The binder covered a patch of strands and adjoining loops on a transthyretin/hydroxyisourate hydrolase domain-containing protein from Pseudomonadota, a surface of mixed polar and hydrophobic side chains.

Target sequence: MPIISSHILDSVNGCHAAGIRVACSRLQPSGDREKVTDTQADESGRITITVDTTQDAQGTRYELVFFTREYFSQRPDNDHTKPTSPVNESVVHLDLSSVSERCHVPMMISPHSYSLWWSGGNH

The starting design was a 66-residue minibinder with no reliably predicted pose: SEVEEKIYKVLEELKKVVSPKRYKRLMEIVEEFLGEGEEALKMVLEFLKDVLKYNKEKYEKNLFNN

This is the structural model for those sequences.
């Protein structure tokens, strides 16, 4: 059963994005959607999601939703007098068909942008 | 290594624009990734560059407000 993992870093505050909510859904080629899990990053800003791909139809994708606006709104240093960013969530779709063990997709976030990286090698 | 060298150069710039407490936290994050391989170090480097970008903009704005 492959593992989706991430490590989320908060570029504004220079820290791990501890406690950021991340939801994972299975998207079938038909457009049907199934929730896999809804979780939070640990104190080191890490998530691990084990997915059962054994029943997947060809073309199945996995969606990760990172609730970035929620995370920043809950920071102790949040400035409530500033306009709320229209960037509500950060979303990535993953093709796990060639993944045998682990898909690691770390992320760096701010209220205005995010960067996602795929780590595809052992080196 | 080359990536590690770049990390420490960015950290030197960060020391100028972040508080000592935040600088210590950034050093702790860097140390978590030392020895985890080149891909992890590249990610940390990009993270530090983003932190620097954010704090340089704040620093420059504060200079002009005084």
């Amino acid at each position: 059963m492959p593992i989706i993992s991430s490590h989320i870093l908060d570029s504004v505050n220079g820290c791990h994005a501890a406690g950021i909510r991340v939801a994972c859904s299975r998207l079938q080629p038909s457009g049907d959607r199934e929730k896999v899990t809804d979780t939070q990053a640990d104190e080191s800003g890490r998530i691990t999601i084990t997915v059962d791909t054994t029943q997947d139809a060809q073309g199945t994708r996995y969606e990760l939703v990172f609730f970035t606006r929620e995370y920043f709104s809950q920071r102790p240093d949040n400035d409530h007098t500033k306009p709320t960013s229209p960037v509500n969530e950060s979303v990535v779709h993953l093709d796990l068909s060639s993944v045998s063990e682990r898909c690691h997709v770390p992320m760096m976030i701010s209220p205005h942008s995010y960067s996602l990286w795929w780590s595809g090698g052992n080196h | 290594s080359e990536v590690e060298e770049k990390i420490y150069k960015v950290l030197e710039e960060l020391k100028k624009v972040v508080s000592p407490k935040r600088y210590k936290r950034l050093m702790e994050i860097v140390e978590e990734f030392l020895g985890e391989g080149e891909e992890a170090l590249k990610m940390v480097l990009e993270f530090l560059k983003d932190v620097l970008k954010y704090n340089k903009e704040k620093y420059e704005k504060n200079l002009f407000n005084n």

All structures and outcomes here were computed, not measured. Each trial mutated the parent, the best binder up to that point.

## Trial 1: E39F and Y54K

Both mutations lay in helix 3, where the parent's uncertain pose left the original contacts unknown. The variant was predicted to perform much like the parent and was not kept. F39 rested on target W117 and K54 grazed target S11 and V12, with no evident net benefit.

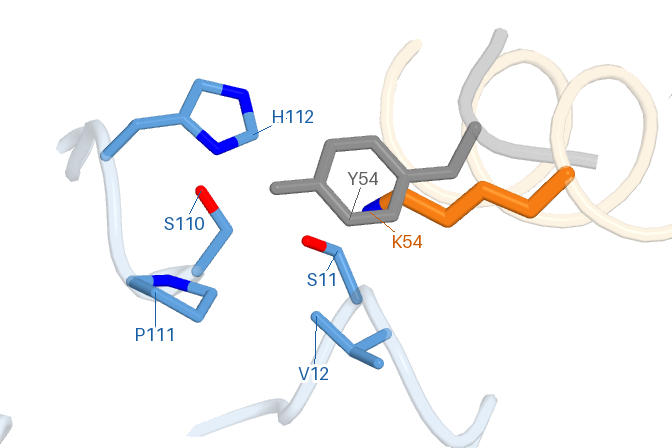
Y54K near target S11, V12, S110 and H112, with the old side chain gray, the new one orange and target residues blue. The close-ups each come from a single predicted structure, whose polar contacts are dashed; the description keeps to bonds found in a majority of the models.

## Trial 2: E39V and F47R

This pair also replaced helix 3 residues with no assignable contacts. The computed verdict was detrimental, and the parent stayed. The variant had no dependable pose either, so contacts could not explain the decline.

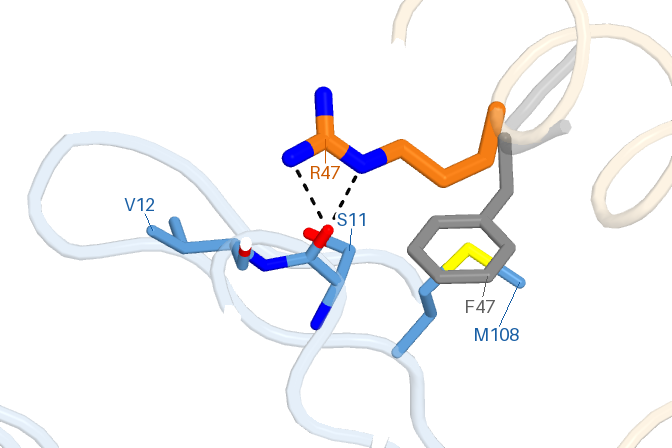
F47R near target S11, V12 and M108, with the old binder laid onto the new pose.

## Trial 3: M43F and K58R

Neither M43 nor K58, both in helix 3, had known partners. With M43F and K58R in place, the target was predicted to be engaged far better, and the variant became the parent. F43 settled against target L9, P106, M107, M108 and W117, while R58 only brushed target V12. A rigid aromatic ring suits such a hydrophobic cluster and probably anchored the pose, although the mutations were not tested separately.

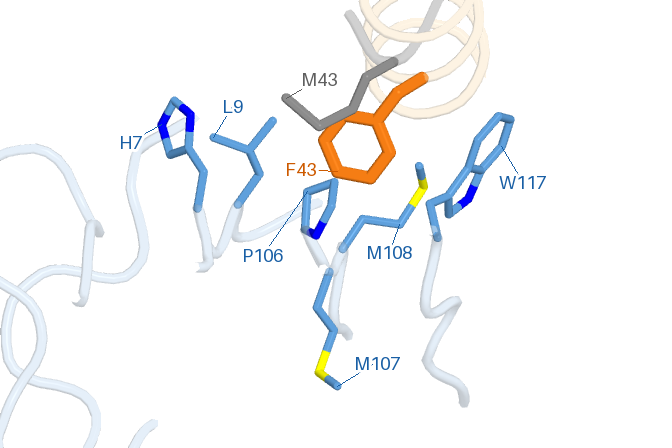
M43F among target L9, P106, M107, M108 and W117.

## Trial 4: F33Y and D50E

F33 in helix 2 had lain against target H7 and L9, and D50 in helix 3 against target S11. The pair looked like an upgrade in the predictions and was carried forward. Y33 hydrogen-bonded to target H7 and touched target H123, while E50 lightly met target S11 and M108. The new hydroxyl, well suited to a histidine partner, may have outweighed the loss of a hydrogen bond between binder E32 and target H16.

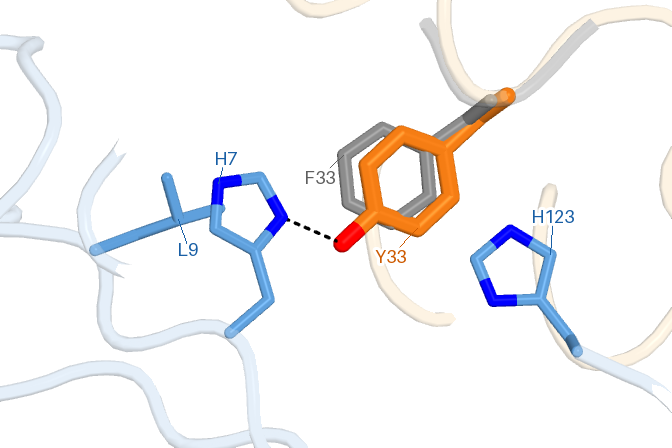
F33Y beside target H7, L9 and H123.

## Trial 5: I29A, Y33F and Y54D

I29 in helix 2 had covered target L9, C15 and H16, and Y33 had bonded to target H7. Y54 had rested on target V12, S110 and H112, hydrogen-bonding to S110. The variant was classed as sharply lowering predicted affinity and was dropped. No reliable pose remained, plausibly because packing and hydrogen bonds were stripped from both helices at once.

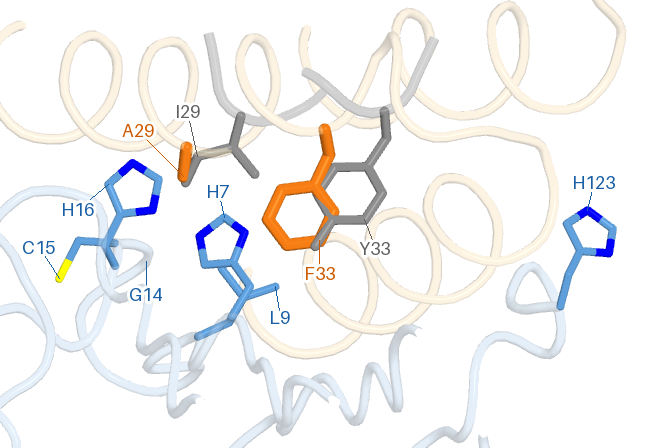
I29A and Y33F near target H7, L9, C15 and H16.

## Trial 6: E36M, E46R and V51D

Loop residue E36 had touched target H123. In helix 3, E46 had met target W117, and V51 target S11 and G14. The mutant was expected to bind far less avidly than the parent and was discarded. M36 stayed on target H123, binder R46 moved to target M108, and D51 hydrogen-bonded to the backbone of target G14. Other contacts shifted around target V12 and W117. Putting a charge in valine's snug site may have cost more in lost hydration than one bond repaid.

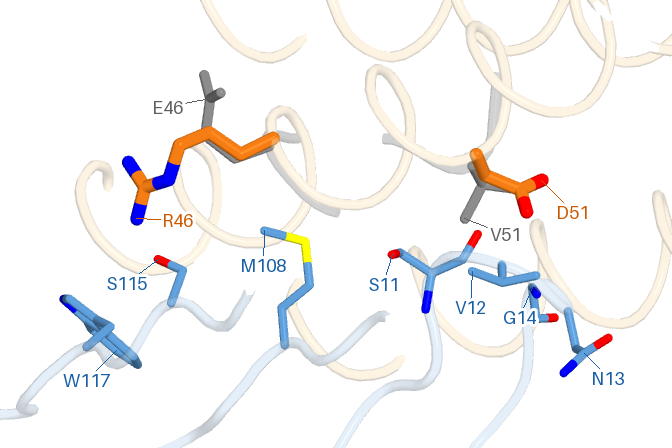
V51D and E46R with target S11, G14, M108 and W117.

## Trial 7: F43V and V51S

F43 had occupied the hydrophobic cluster around target M108, and V51 had sat on target S11 and G14. The variant was predicted to underperform the parent badly and was set aside. Its pose became uncertain, suggesting that the two smaller side chains left too little surface to seat helix 3.

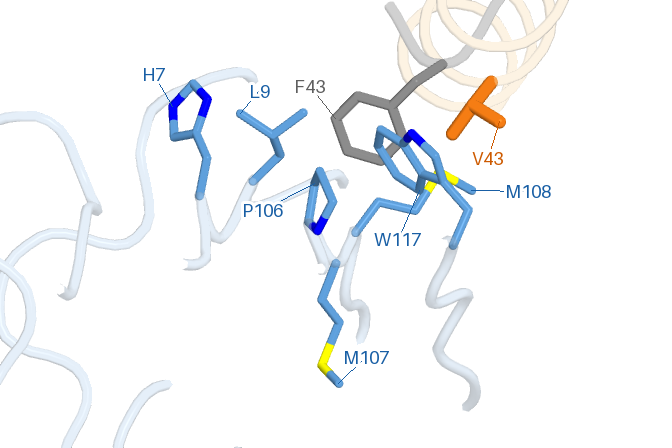
F43V near target L9, P106, M107, M108 and W117.

## Trial 8: F43N and F47Y

F43 had filled that same cluster, while F47, a turn along the helix, had spanned target L9, D10, S11, G14 and M108. The computed verdict was strongly detrimental, and the parent was retained. Y47 preserved those contacts and added hydrogen bonds to the backbone of target D10 and C15. N43, however, reached only target W117, which binder K42 and E46 no longer touched. Placing a small polar amide in the hydrophobic cluster was the likelier cause.

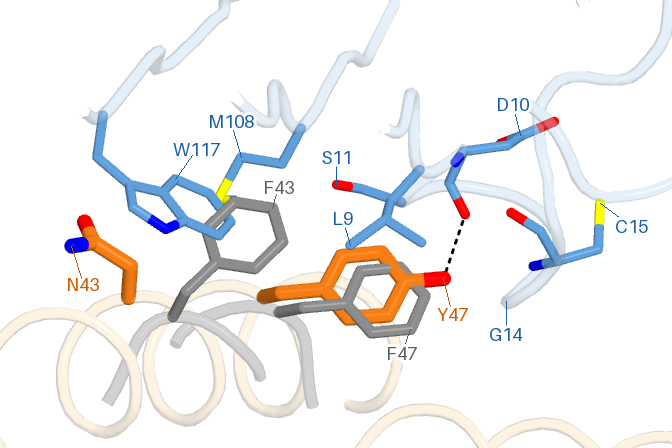
F47Y and F43N with target L9, D10, C15, M108 and W117.

## Trial 9: I29P, E32A and V51L

I29 had lain over target L9, C15 and H16, E32 had formed a salt bridge with target R46, and V51 had met target S11 and G14. With these mutations, modelled engagement was far worse, and none was kept. The pose could no longer be trusted. Proline may have distorted helix 2, though the missing carboxylate or bulkier leucine could also have contributed.

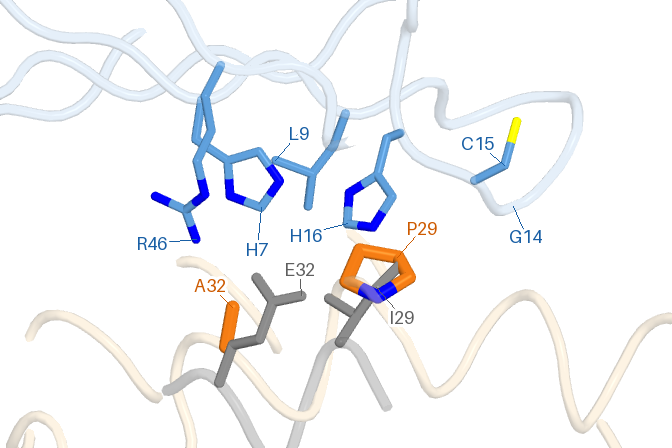
I29P and E32A near target L9, C15, H16 and R46.

## Trial 10: R22Q and R58K

R22 in helix 2 had leaned on target N13 and hydrogen-bonded to its backbone, while R58 had skimmed target V12. In the predictions the pair looked like a wash, so the parent stood. Q22 hardly reached target N13, and K58 had no stable partner. Neither arginine seemed essential, which pointed further to F43 as the source of the gain in trial 3.

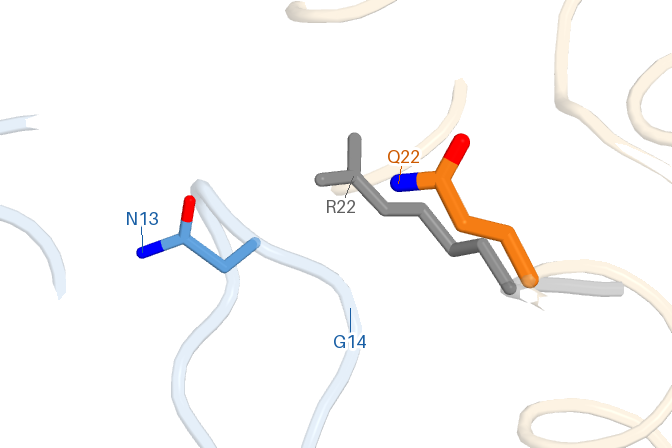
R22Q beside target N13 and G14.

## Trial 11: I29M, E36G and A40V

I29 had contacted target L9, C15 and H16. E36 had rested on target H123, which A40 in helix 3 just reached. The variant was classed as greatly lowering predicted affinity and was rejected. M29 kept target C15 and H16 but lost L9, G36 made no lasting contact, and V40 pressed on target H123. Flexible methionine may have fitted less well than branched isoleucine, but its effect was not isolated.

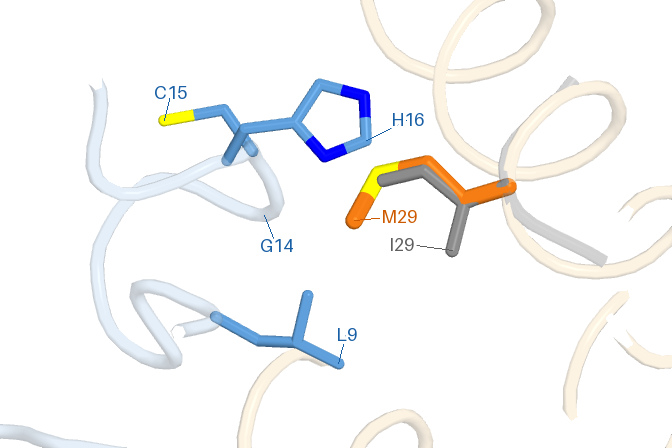
I29M with target L9, G14, C15 and H16.

## Trial 12: E39T and V51I

E39 had only grazed target W117, and V51 had nestled against target S11 and G14. The mutant was expected to bind much less avidly and was not pursued. T39 met target S119 and H123, I51 kept valine's partners, and binder Y54 lost its contact with target V12. Isoleucine's extra carbon perhaps nudged the helix away, although the contacts did not clearly explain so large a decline.

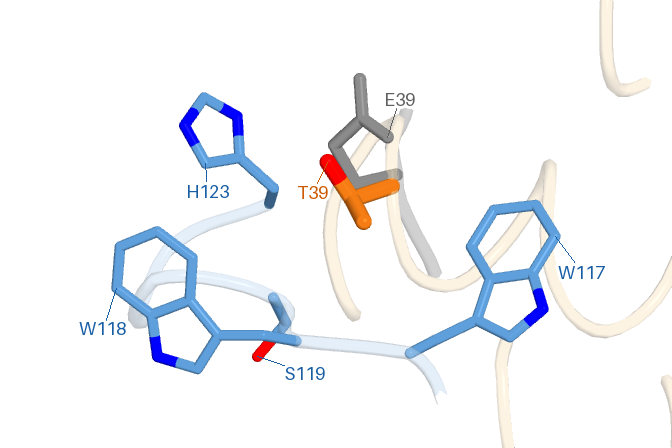
E39T near target W117, S119 and H123.

## Trial 13: R22H and V51T

R22 had bonded to the backbone of target N13, and V51 had touched target S11 and G14. The variant was predicted to perform about as well as the parent, which remained in place. H22 hydrogen-bonded to the backbone of target N13 and G14. T51 bonded to the backbone of target S11 and still rested on G14. Threonine is nearly valine's shape, so this tolerance suggested that position 51 selected for fit.

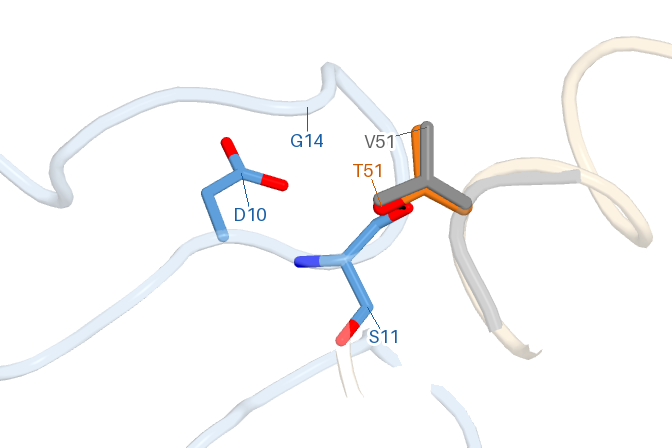
V51T beside target D10, S11 and G14.

## Trial 14: K42L and E46Y

Both original residues, in helix 3, had lain against target W117. The computed verdict was inconsequential, and the mutations were left behind. L42 and Y46 both kept that contact, and Y46 also reached target M108. The carbon chains of lysine and glutamate apparently covered the tryptophan well enough already.

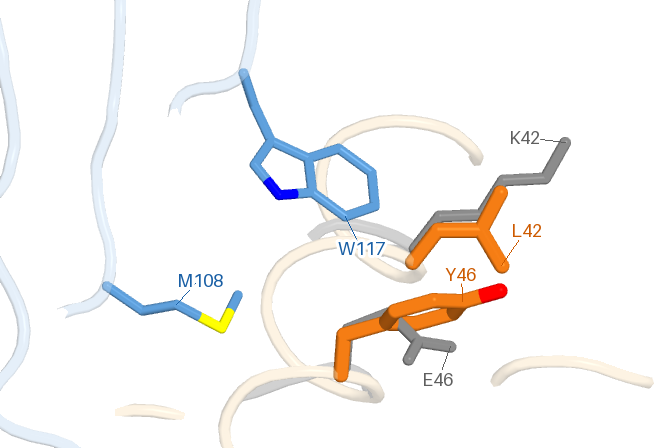
E46Y and K42L with target M108 and W117.

## Trial 15: Y33F and E50S

Y33 had hydrogen-bonded to target H7 and touched target H123, while E50 had brushed target S11 and M108. With both replaced, the target was predicted to be engaged far worse, and the parent was kept. F33 returned to target H7 and L9, S50 bonded to target S11, and binder E32 regained its bond to target H16. These bonds apparently could not make up for the tyrosine hydroxyl, the longer glutamate, or both.

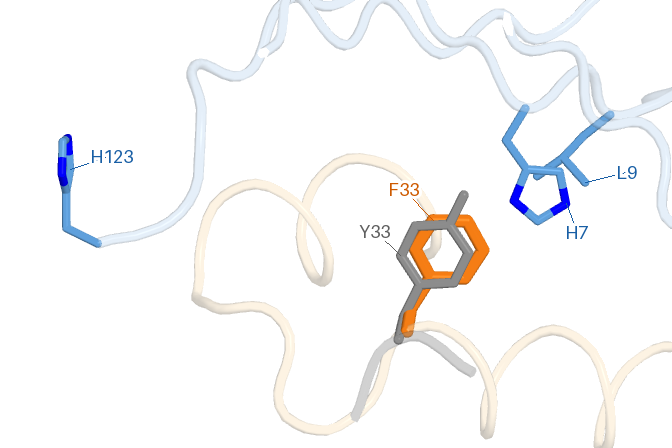
Y33F beside target H7, L9 and H123.

## Trial 16: E39G, F47Y and N55Q

In helix 3, E39 had made slight contact with target W117 and N55 with target V12, while F47 had spanned target L9, D10, S11, G14 and M108. The combination looked like an upgrade in the predictions and became the parent. Y47 retained the ring's contacts and hydrogen-bonded to the backbone of target D10 and C15, this time with F43 intact. The longer Q55 bonded to the backbone of target V12, and G39 just touched target S119. The added bonds probably outweighed binder K42 leaving target W117 and binder K61 approaching the like charge of target K82.

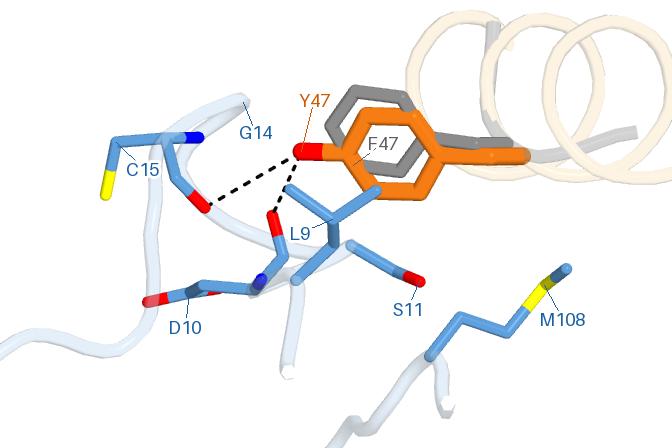
F47Y among target L9, D10, S11, G14, C15 and M108.

## The resulting interface

The best design carried F33Y, E39G, M43F, F47Y, D50E, N55Q and K58R. It had a confidently modelled interface and was predicted to bind far better than the start.

Final sequence: SEVEEKIYKVLEELKKVVSPKRYKRLMEIVEEYLGEGEGALKFVLEYLKEVLKYQKERYEKNLFNN

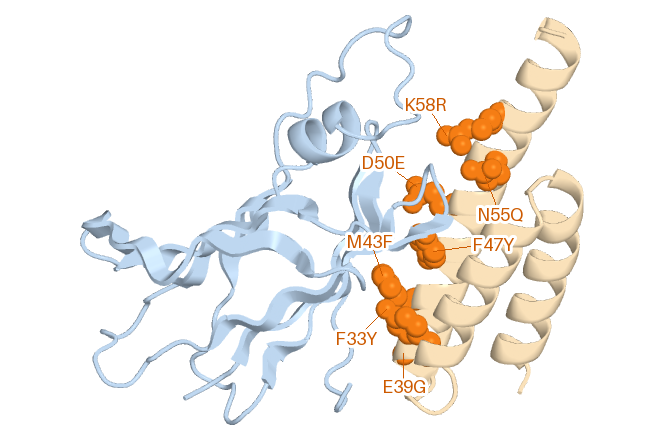
The whole final complex, with the target pale blue, the binder pale orange and side chains that differ from the start as orange spheres.

The predictions favored a hydrophobic core bordered by hydrogen bonds, though the mutations came in groups and individual roles were inferred. Binder F43 supplied a large nonpolar ring for target L9, P106, M107, M108 and W117, and I29 a branched chain for target L9, C15 and H16. Tyrosines combined packing with hydrogen bonding: Y33 to target H7, Y47 to the backbone of target D10 and C15, and Y54 to target S110. Against target S11 and G14, position 51 suited valine or the similarly shaped threonine.

Long polar side chains completed the final model. E32 paired with target R46, E50 bonded to target S11 and S113, Q55 reached the backbone of target V12, and R58 linked to target N13 and D77. Binder positions 22, 42, 46 and 58 tolerated the conservative or contact-preserving changes of trials 10, 13 and 14. The predictions disfavored variants that made position 43 small or polar, replaced I29, removed the Y33 hydroxyl, or made position 51 charged, smaller or larger.